# Reading substitutions in a minibinder against an SCP2 domain-containing protein

The target is an SCP2 domain-containing protein.

Target sequence: MLSIQKGEDLLSITLNNILSFRKDEKEFINLVVNWNKNIIIEILDFYLIEVIFNGNQISFKTNNFDKKIHLKVQLDLQTFLDIAYLRVNPISAVLKRRLRIKGLLKIRTLLKFMKIFLESMKMVAANPNLNYYEQNKKTR

Starting binder sequence: KDSSDEEAIELLLMIFSFNFGAKNSPEFKKLAEEFFRFADKIKDSSSPSKFSKEDRERLRDFQKELIKLLQ

Structure prediction before any mutation:
């Protein structure tokens, strides 16, 4: 398991870059300000990563996880990709047991986490340069 | 054959796609286009779908180069 501190984990780097896209946006800052949550994402057989919200900071760990975890989500890679590409709604994934969640107040925590990440991913996906693989296919 | 090999390609495609907005350097764009052609070759092969030892080494090289560019 790779940590963002080593710079060896492509997913942590990618999530950091996605969120950094909105770091100066007032609406995004308001979502993150004074929100303190430790969230584990387990992508079965690929990744185990903690996303740490500590006021106006967001950080990542791949080991030495914090003892207090407010939400743990567990899914396979295909489900993760389907959610990232907006093919599957995360709530629907929970209901169909493709996404398992654990934690105190897990639904509220999940909803805000989704709001933080899914809106950033929608903005990223709507940017012409960010869907470049499919757009570039015409010239390849 | 192996679904983990296909999943690794799809994950790396996602990683390139979601980093274009933050890293739009000529070096990043060139690497992405090389990887896209590699991915197309693997996906569009009309021969039996095989992820050769050579393909696996190239995938690893793409990952290493991408980490260097994103740091």
């Amino acid at each position: 398991m790779l940590s963002i501190q080593k710079g060896e984990d492509l997913l942590s780097i990618t999530l950091n870059n996605i969120l950094s896209f909105r770091k100066d946006e007032k609406e995004f800052i308001n979502l993150v300000v004074n929100w303190n949550k430790n969230i584990i994402i387990e992508i079965l057989d690929f990744y185990l990563i903690e996303v740490i919200f500590n006021g106006n900071q967001i950080s990542f760990k791949t080991n030495n996880f914090d003892k207090k975890i407010h939400l743990k989500v567990q899914l396979d890679l295909q489900t993760f990709l389907d959610i990232a590409y907006l093919r599957v709604n995360p709530i629907s994934a929970v209901l169909k047991r493709r996404l398992r969640i654990k934690g105190l107040l897990k639904i509220r925590t999940l909803l805000k986490f989704m709001k933080i990440f899914l809106e950033s991913m929608k903005m990223v996906a709507a940017n012409p340069n960010l869907n470049y693989y499919e757009q570039n296919k015409k010239t390849r | 054959k192996d679904s983990s090999d296909e999943e690794a390609i799809e994950l790396l495609l996602m990683i390139f796609s979601f980093n274009f907005g933050a890293k739009n350097s000529p070096e990043f764009k060139k690497l992405a286009e090389e990887f896209f052609r590699f991915a197309d070759k693997i996906k569009d092969s009309s021969s039996p779908s095989k992820f050769s030892k050579e393909d696996r080494e190239r995938l690893r090289d793409f990952q290493k180069e991408l980490i260097k560019l994103l740091q």

Every structure and every effect on binding described here comes from computation, not from measurement.

## F to L at position 18

The binder's F18, on helix 1, sits among target T14, I18, A84, M121 and V124. Would you expect leucine here to help the binder engage the target?

No, it is predicted to hinder engagement, so the starting design remains the running best. L18 keeps target T14, I18 and M121 but loses A84 and V124, probably because it is too small to fill this largely hydrophobic pocket.

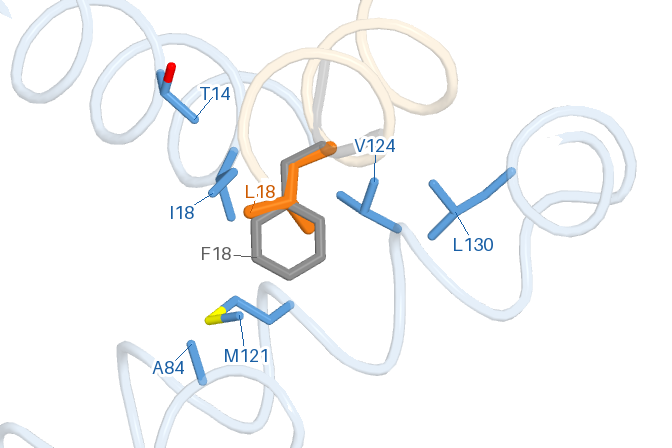
F to L at position 18, with the old side chain gray, the new one orange, and target residues including I18, A84 and V124 blue. Here and below, any dashes link polar atoms that lie close in one sampled model; only those that persist from model to model count as bonds in the text.

## D to Y at position 40

On helix 2, binder D40 hydrogen-bonds to target Y133 and forms a salt bridge with R140. So if I introduce tyrosine, does binding go down?

No, predicted binding holds steady, and the substitution is not kept. Y40 trades both interactions for a backbone hydrogen bond with target N136. New contacts between helix 1 and target Y132, Y133 and N136 may compensate.

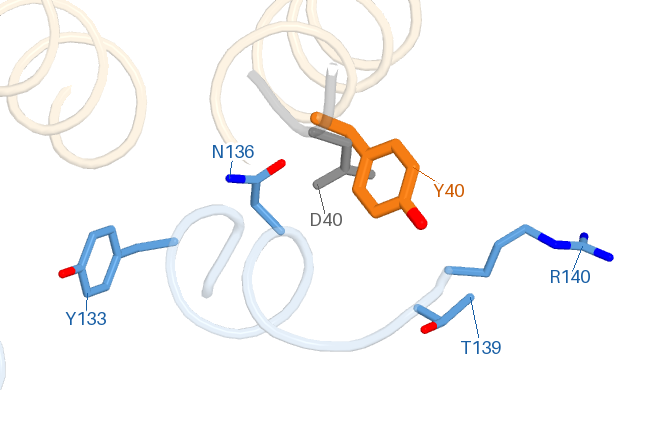
D to Y at position 40, with target Y133, N136, T139 and R140.

## E to I at position 10 and F to L at position 18

Binder E10 only grazes target L81, while binder F18 occupies its hydrophobic pocket. Could isoleucine at 10 with leucine at 18 weaken the interaction?

Yes, it is predicted to weaken greatly, and no reliable bound arrangement emerges. Leucine at 18 is already unfavorable alone. Isoleucine at 10 appears to add to the damage, though there are no contacts to show how.

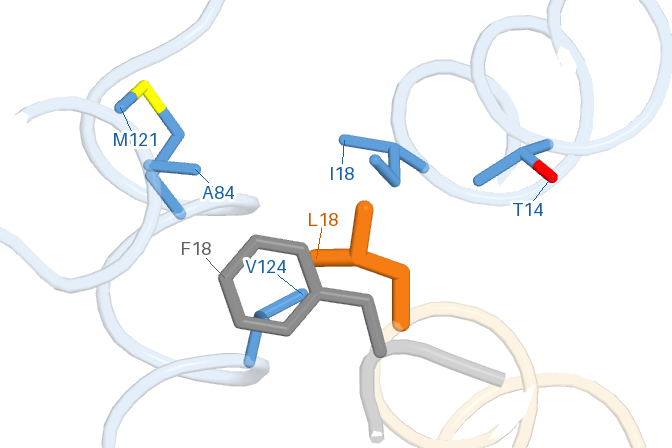
F to L at position 18, with target T14, I18, A84, M121 and V124.

## L to E at position 11 and Q to L at position 63

Binder L11 rests against target L77, and binder Q63, on helix 3, against target L10. Imagine a mutant that differs from the running best only by glutamate at 11 and leucine at 63. How would its affinity compare?

Its predicted affinity is far lower, and it cannot be placed on the target with confidence. Burying a charge against a hydrophobic surface is a plausible cause, but neither substitution is tested alone.

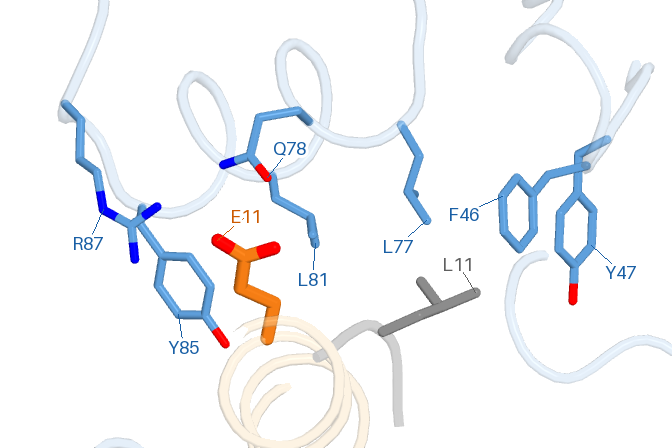
L to E at position 11, overlaid on the earlier design's pose, with target F46, Y47 and L77.

## I to L at position 15 and N to L at position 19

Binder I15 touches target L10, and binder N19 hydrogen-bonds to target T14 and N17. Does the mutant with leucine at both positions outperform the running best?

No, it is predicted to underperform. L15 touches target L10 and T14, while L19 lies against T14 and N17 without bonding to them. Losing those hydrogen bonds may be the main cost, although the salt bridge to target R140 also disappears.

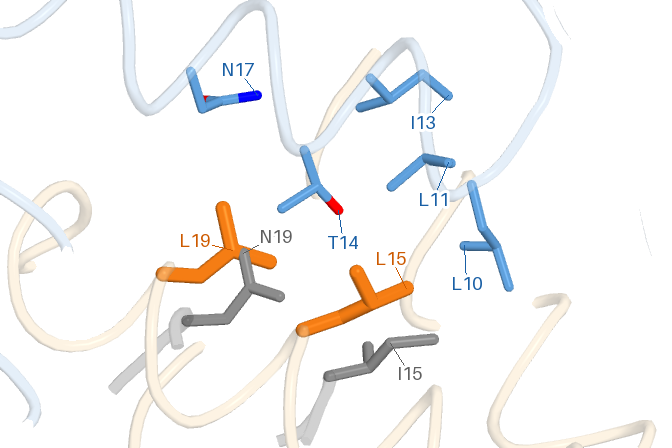
I to L at position 15 and N to L at position 19, with target L10, T14 and N17.

## F to W at position 20 and D to K at position 40

Binder F20 lies against target N129 and Y132, and binder D40 bonds with target Y133 and R140. Would you expect tryptophan at 20 and lysine at 40 to help?

No, the pair is expected to hinder engagement. W20 shifts to target L130, K40 finds no lasting partner, and binder F36 loses target Y132, Y133 and R140. The larger ring may fit poorly, or lysine may be repelled by target R140.

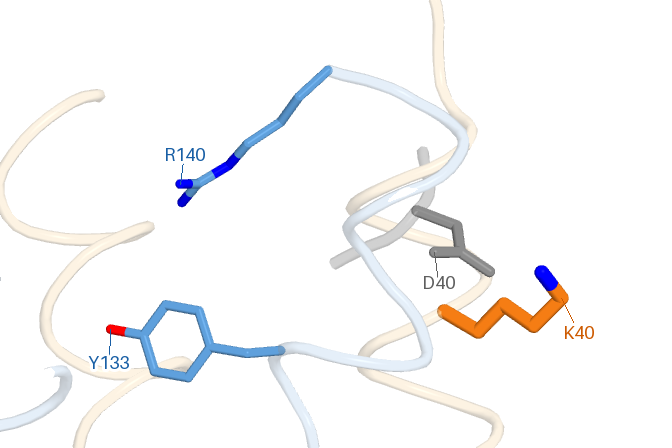
D to K at position 40, with target Y133 and R140.

## S to V at position 17 and N to W at position 19

Binder S17 brushes target L130 and Y133, and binder N19 bonds to target T14 and N17. So if I introduce valine at 17 and tryptophan at 19, does binding go down?

Yes, predicted binding drops sharply, leaving no trustworthy pose. Tryptophan probably cannot reproduce the hydrogen bonds of a compact asparagine, though valine, a poor helix former, may share the blame.

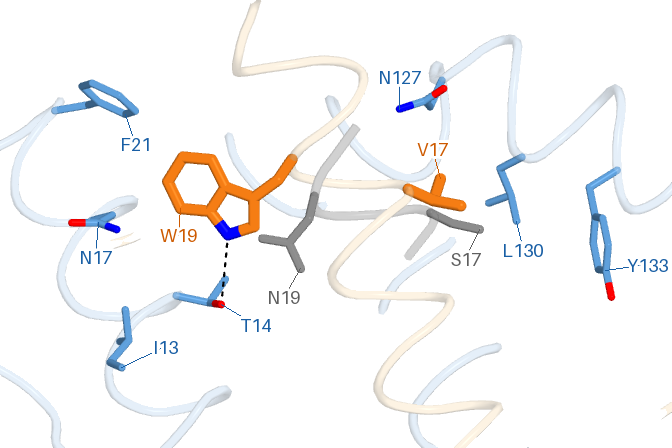
S to V at position 17 and N to W at position 19, with target T14, N17, L130 and Y133.

## E to K at position 10 and F to Y at position 20

Binder E10 just reaches target L81, and binder F20 meets target N129 and Y132. Could lysine at 10 and tyrosine at 20 weaken the interaction?

Yes, the modelled interaction weakens. K10 hydrogen-bonds to target Q78 and leans on L81, but Y20 has no stable contact, and helix 2 loses contacts with target Y133 and R140. These losses seem to outweigh the gains.

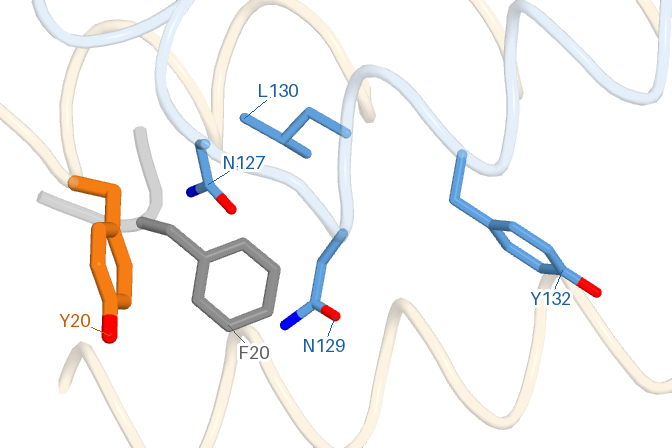
F to Y at position 20, with target N127, N129, L130 and Y132.

## N to Q at position 19

The binder's N19 hydrogen-bonds to target T14 and N17. Imagine changing only this residue to glutamine, the same amide on a longer stem. How would affinity compare?

Computed affinity is lower than the running best's. Q19 still bonds to both target residues, so the contacts do not explain the decline. Perhaps the more flexible side chain costs more to hold in place.

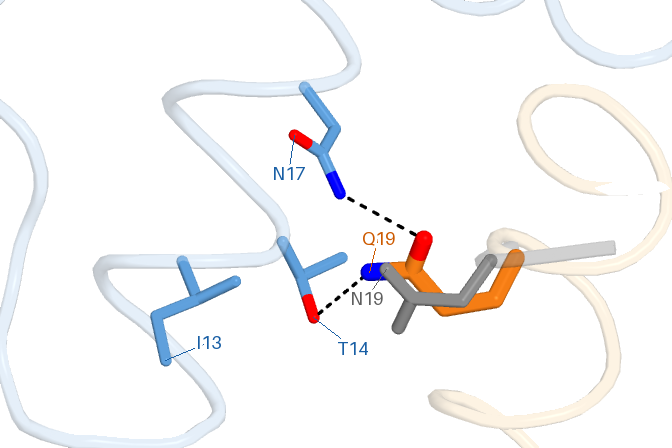
N to Q at position 19, with target I13, T14 and N17.

## E to K at position 7 and G to Q at position 21

Near opposite ends of helix 1, binder E7 rests on target F46 and L77, and binder G21 scarcely meets target F21. Does the mutant with lysine at 7 and glutamine at 21 outperform the running best?

Yes, it is predicted to, and both substitutions are carried forward. K7 keeps the old contacts and hydrogen-bonds to the backbone of target L44. Q21 settles against target F21 and N127, hydrogen-bonding to the latter. Either end could supply the gain.

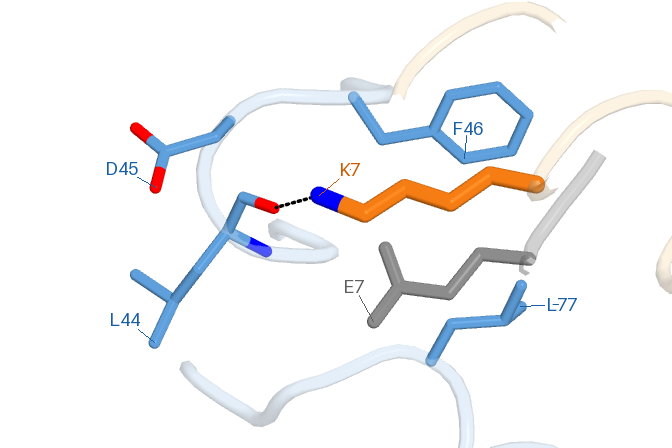
E to K at position 7, with target L44, D45, F46 and L77.

## Q to M at position 21

Binder Q21 now touches target F21 and bonds to N127. Would you expect methionine, similar in size but nonpolar, to help engagement?

No, it is predicted to hinder it, so glutamine stays. M21 touches target F21 and S120 but gives up N127, suggesting that the polar contact is worth keeping.

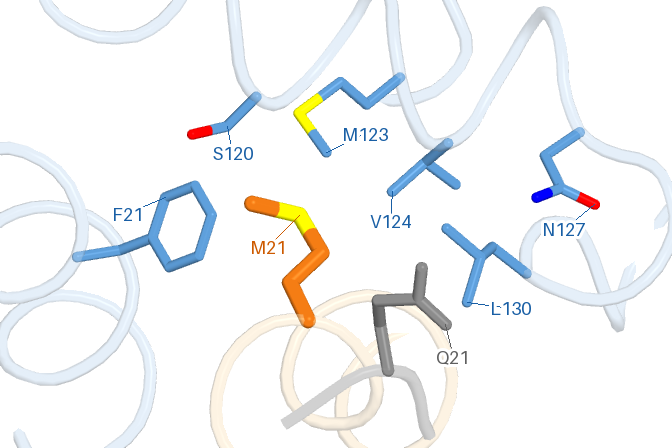
Q to M at position 21, with target F21, S120 and N127.

## F to Y at position 20 and K to M at position 43

Binder F20 contacts target N129 and Y132, while binder K43, on helix 2, lies along target Y133. So if I introduce tyrosine at 20 and methionine at 43, does binding go down?

Yes, predicted binding drops. Y20 keeps both contacts, but binder M43 and A39 no longer hold target Y133. That loss may matter, although tyrosine at 20 has now appeared in two weaker mutants.

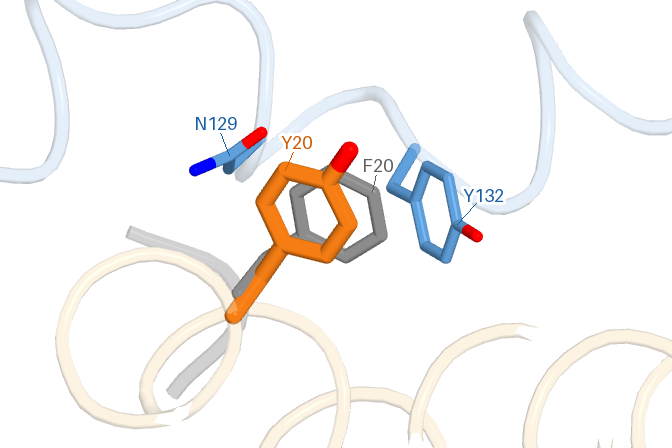
F to Y at position 20, with target N129 and Y132.

## D to M at position 2 and L to F at position 11

Binder D2, in the opening loop, has no consistent target contact, and binder L11 now touches target F46. Could methionine at 2 and phenylalanine at 11 weaken the interaction?

That is unlikely, as they are predicted to strengthen it, and this mutant becomes the running best. M2 reaches target L77 and Q78, while F11 nestles among target L11, F46 and Y47. Both plausibly bury more hydrophobic surface, and their contributions cannot be separated.

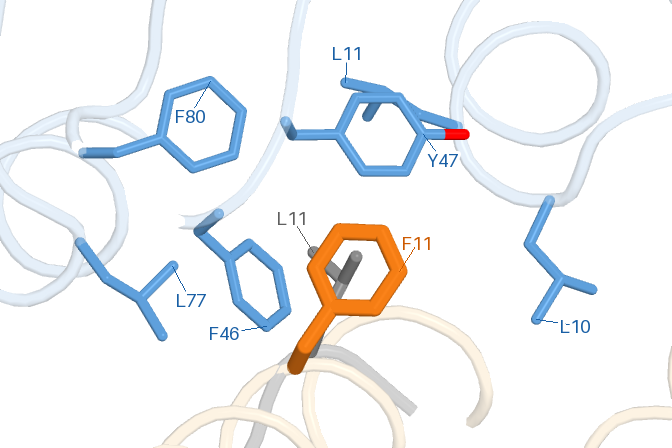
L to F at position 11, with target L11, F46 and Y47.

## E to Y at position 10

Binder E10 still only skims target L81. Imagine a mutant that differs just by tyrosine here. How would its affinity compare?

Predicted affinity is roughly unchanged, and glutamate stays. Y10 lies against target L81 and Y133, but other contacts come and go, with binder L13 losing target Y133. The ring seems to redistribute packing without improving it.

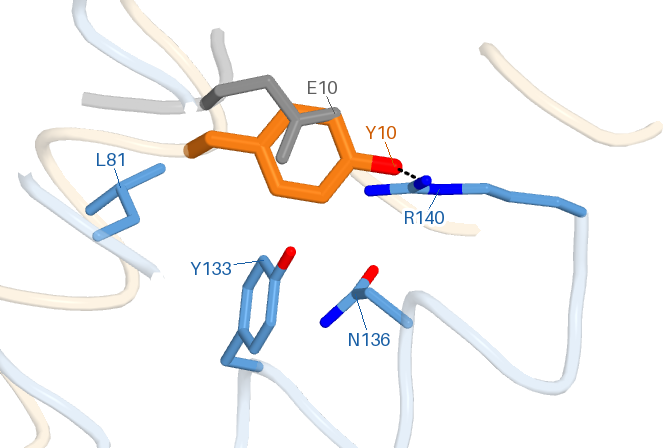
E to Y at position 10, with target L81, Y133, N136 and R140.

## E to V at position 33 and D to E at position 40

Binder E33 lightly contacts target Y132 and N136. Binder D40 bonds to target Y133 and forms salt bridges with K137 and R140. Does the mutant with valine at 33 and glutamate at 40 outperform the running best?

No, they are predicted to perform alike, and neither substitution is kept. V33 has no regular partner, and E40 only grazes target N136 and T139. As with tyrosine at 40, the aspartate's interactions appear dispensable.

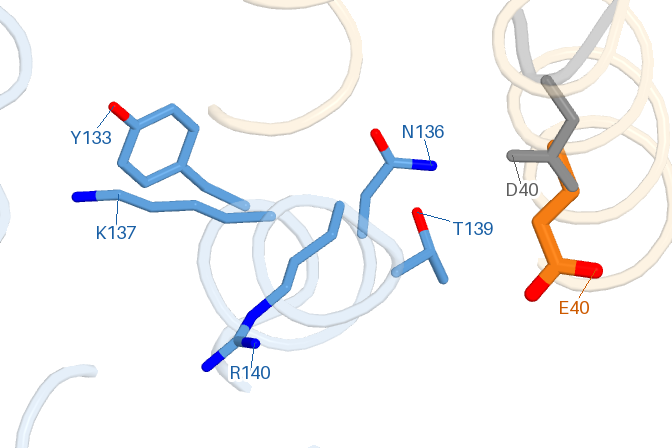
D to E at position 40, with target Y133, K137 and R140.

## I to R at position 15 and Q to M at position 21

Binder I15 sits against target L10 and T14, and binder Q21 bonds to target N127. Would you expect arginine at 15 and methionine at 21 to help?

No, modelled engagement suffers greatly, and the binder adopts a different pose. R15 ends up near the like charge of target R140, and M21 touches target N17. Methionine alone did less harm in an earlier design, suggesting that the site of I15 tolerates a long, charged side chain poorly.

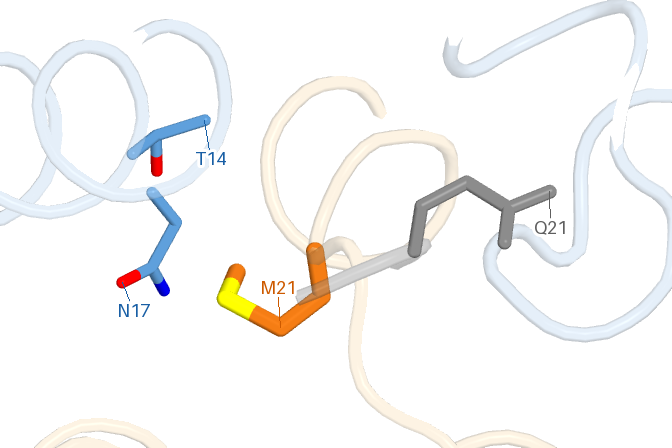
Q to M at position 21, with the earlier binder overlaid on the mutant's pose beside target T14 and N17.

## M to F at position 14

Binder M14, midway along helix 1, touches target L81 and Y85 and has a backbone hydrogen bond with Y85. So if I introduce phenylalanine, does binding go down?

No, predicted binding goes up, and this mutant becomes the running best. F14 contacts target L11, T14, F80, L81 and A84. Its broad, rigid ring probably fills the space between these helical stretches better than methionine does.

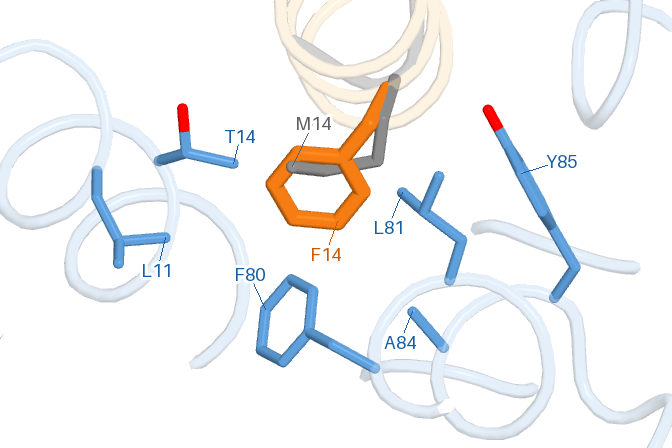
M to F at position 14, with target L11, T14, F80, L81, A84 and Y85.

## E to Y at position 10 and S to D at position 17

Binder E10 brushes target L81, and binder S17 sits loosely beside target Y85, V124 and N129 through Y132. Could tyrosine at 10 and aspartate at 17 weaken the interaction?

Probably not, since it is predicted to stay similar, and neither is kept. Y10 touches target Y133. D17 hydrogen-bonds to target Y85 and the backbone of Y132 and Y133, but binder Q21 loses target N127, which may offset the gain.

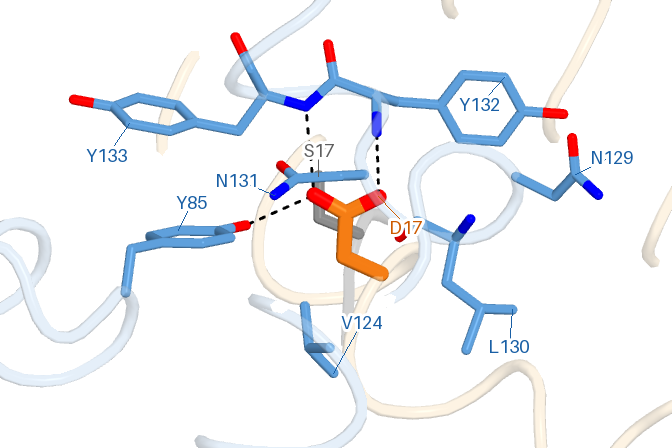
S to D at position 17, with target Y85, L130, N131, Y132 and Y133.

## S to D at position 17

Binder S17 makes only glancing contacts around target Y85 and Y132. Imagine aspartate here as the only substitution. How would affinity compare?

Computed affinity is comparable, so serine stays. D17 hydrogen-bonds to target Y85 and the backbone of Y132, and touches N131. The cost of stripping water from a carboxylate may cancel the value of these bonds.

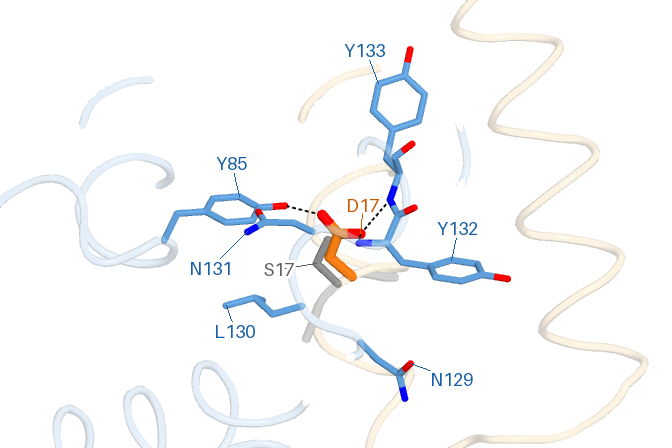
S to D at position 17, with target Y85, N131 and Y132.

## The final design and what the target wants

The overall best carries D to M at position 2, E to K at position 7, L to F at position 11, M to F at position 14 and G to Q at position 21. It is predicted to bind far better than the starting design, with a confidently modelled interface.

Final binder sequence: KMSSDEKAIEFLLFIFSFNFQAKNSPEFKKLAEEFFRFADKIKDSSSPSKFSKEDRERLRDFQKELIKLLQ

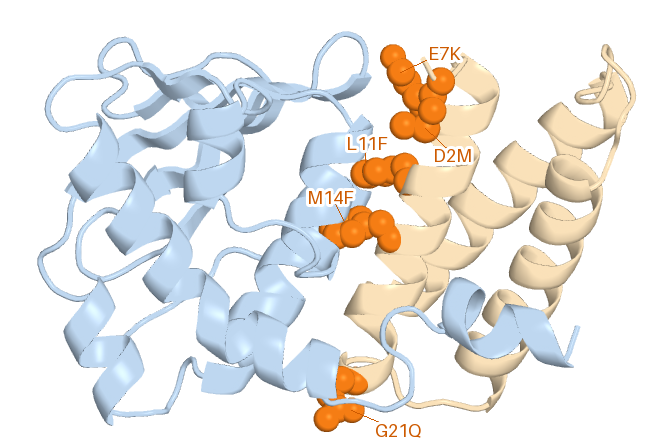
The whole final complex, with the target pale blue, the binder pale orange and side chains that differ from the start as orange spheres.

The predictions favor an aromatic face on binder helix 1. F11 meets target L10, L11, F46 and Y47, F14 reaches target F80, L81 and A84, and F18 fills the pocket around target I18, M121 and V124. Single substitutions support phenylalanine at 14 and 18, whereas F11 is favored together with binder M2. Binder I15, L66, I67 and L70 extend the hydrophobic cover over target L10 and I13.

They also favor well-placed amides: asparagine at 19 for target T14 and N17, and glutamine at 21, which arrives together with binder K7, for target N127. Binder F20, F36, A39 and K43 cover target Y132 and Y133. Binder positions 10, 17 and 40 accept some substitutions without a predicted gain, even when new contacts form.

The predictions argue against shrinking binder F18, lengthening N19 or making Q21 nonpolar. With less certainty, because the evidence comes from paired substitutions, they also discourage charges at 11 and 15, hydrophobic residues at 19 and larger aromatics at 20.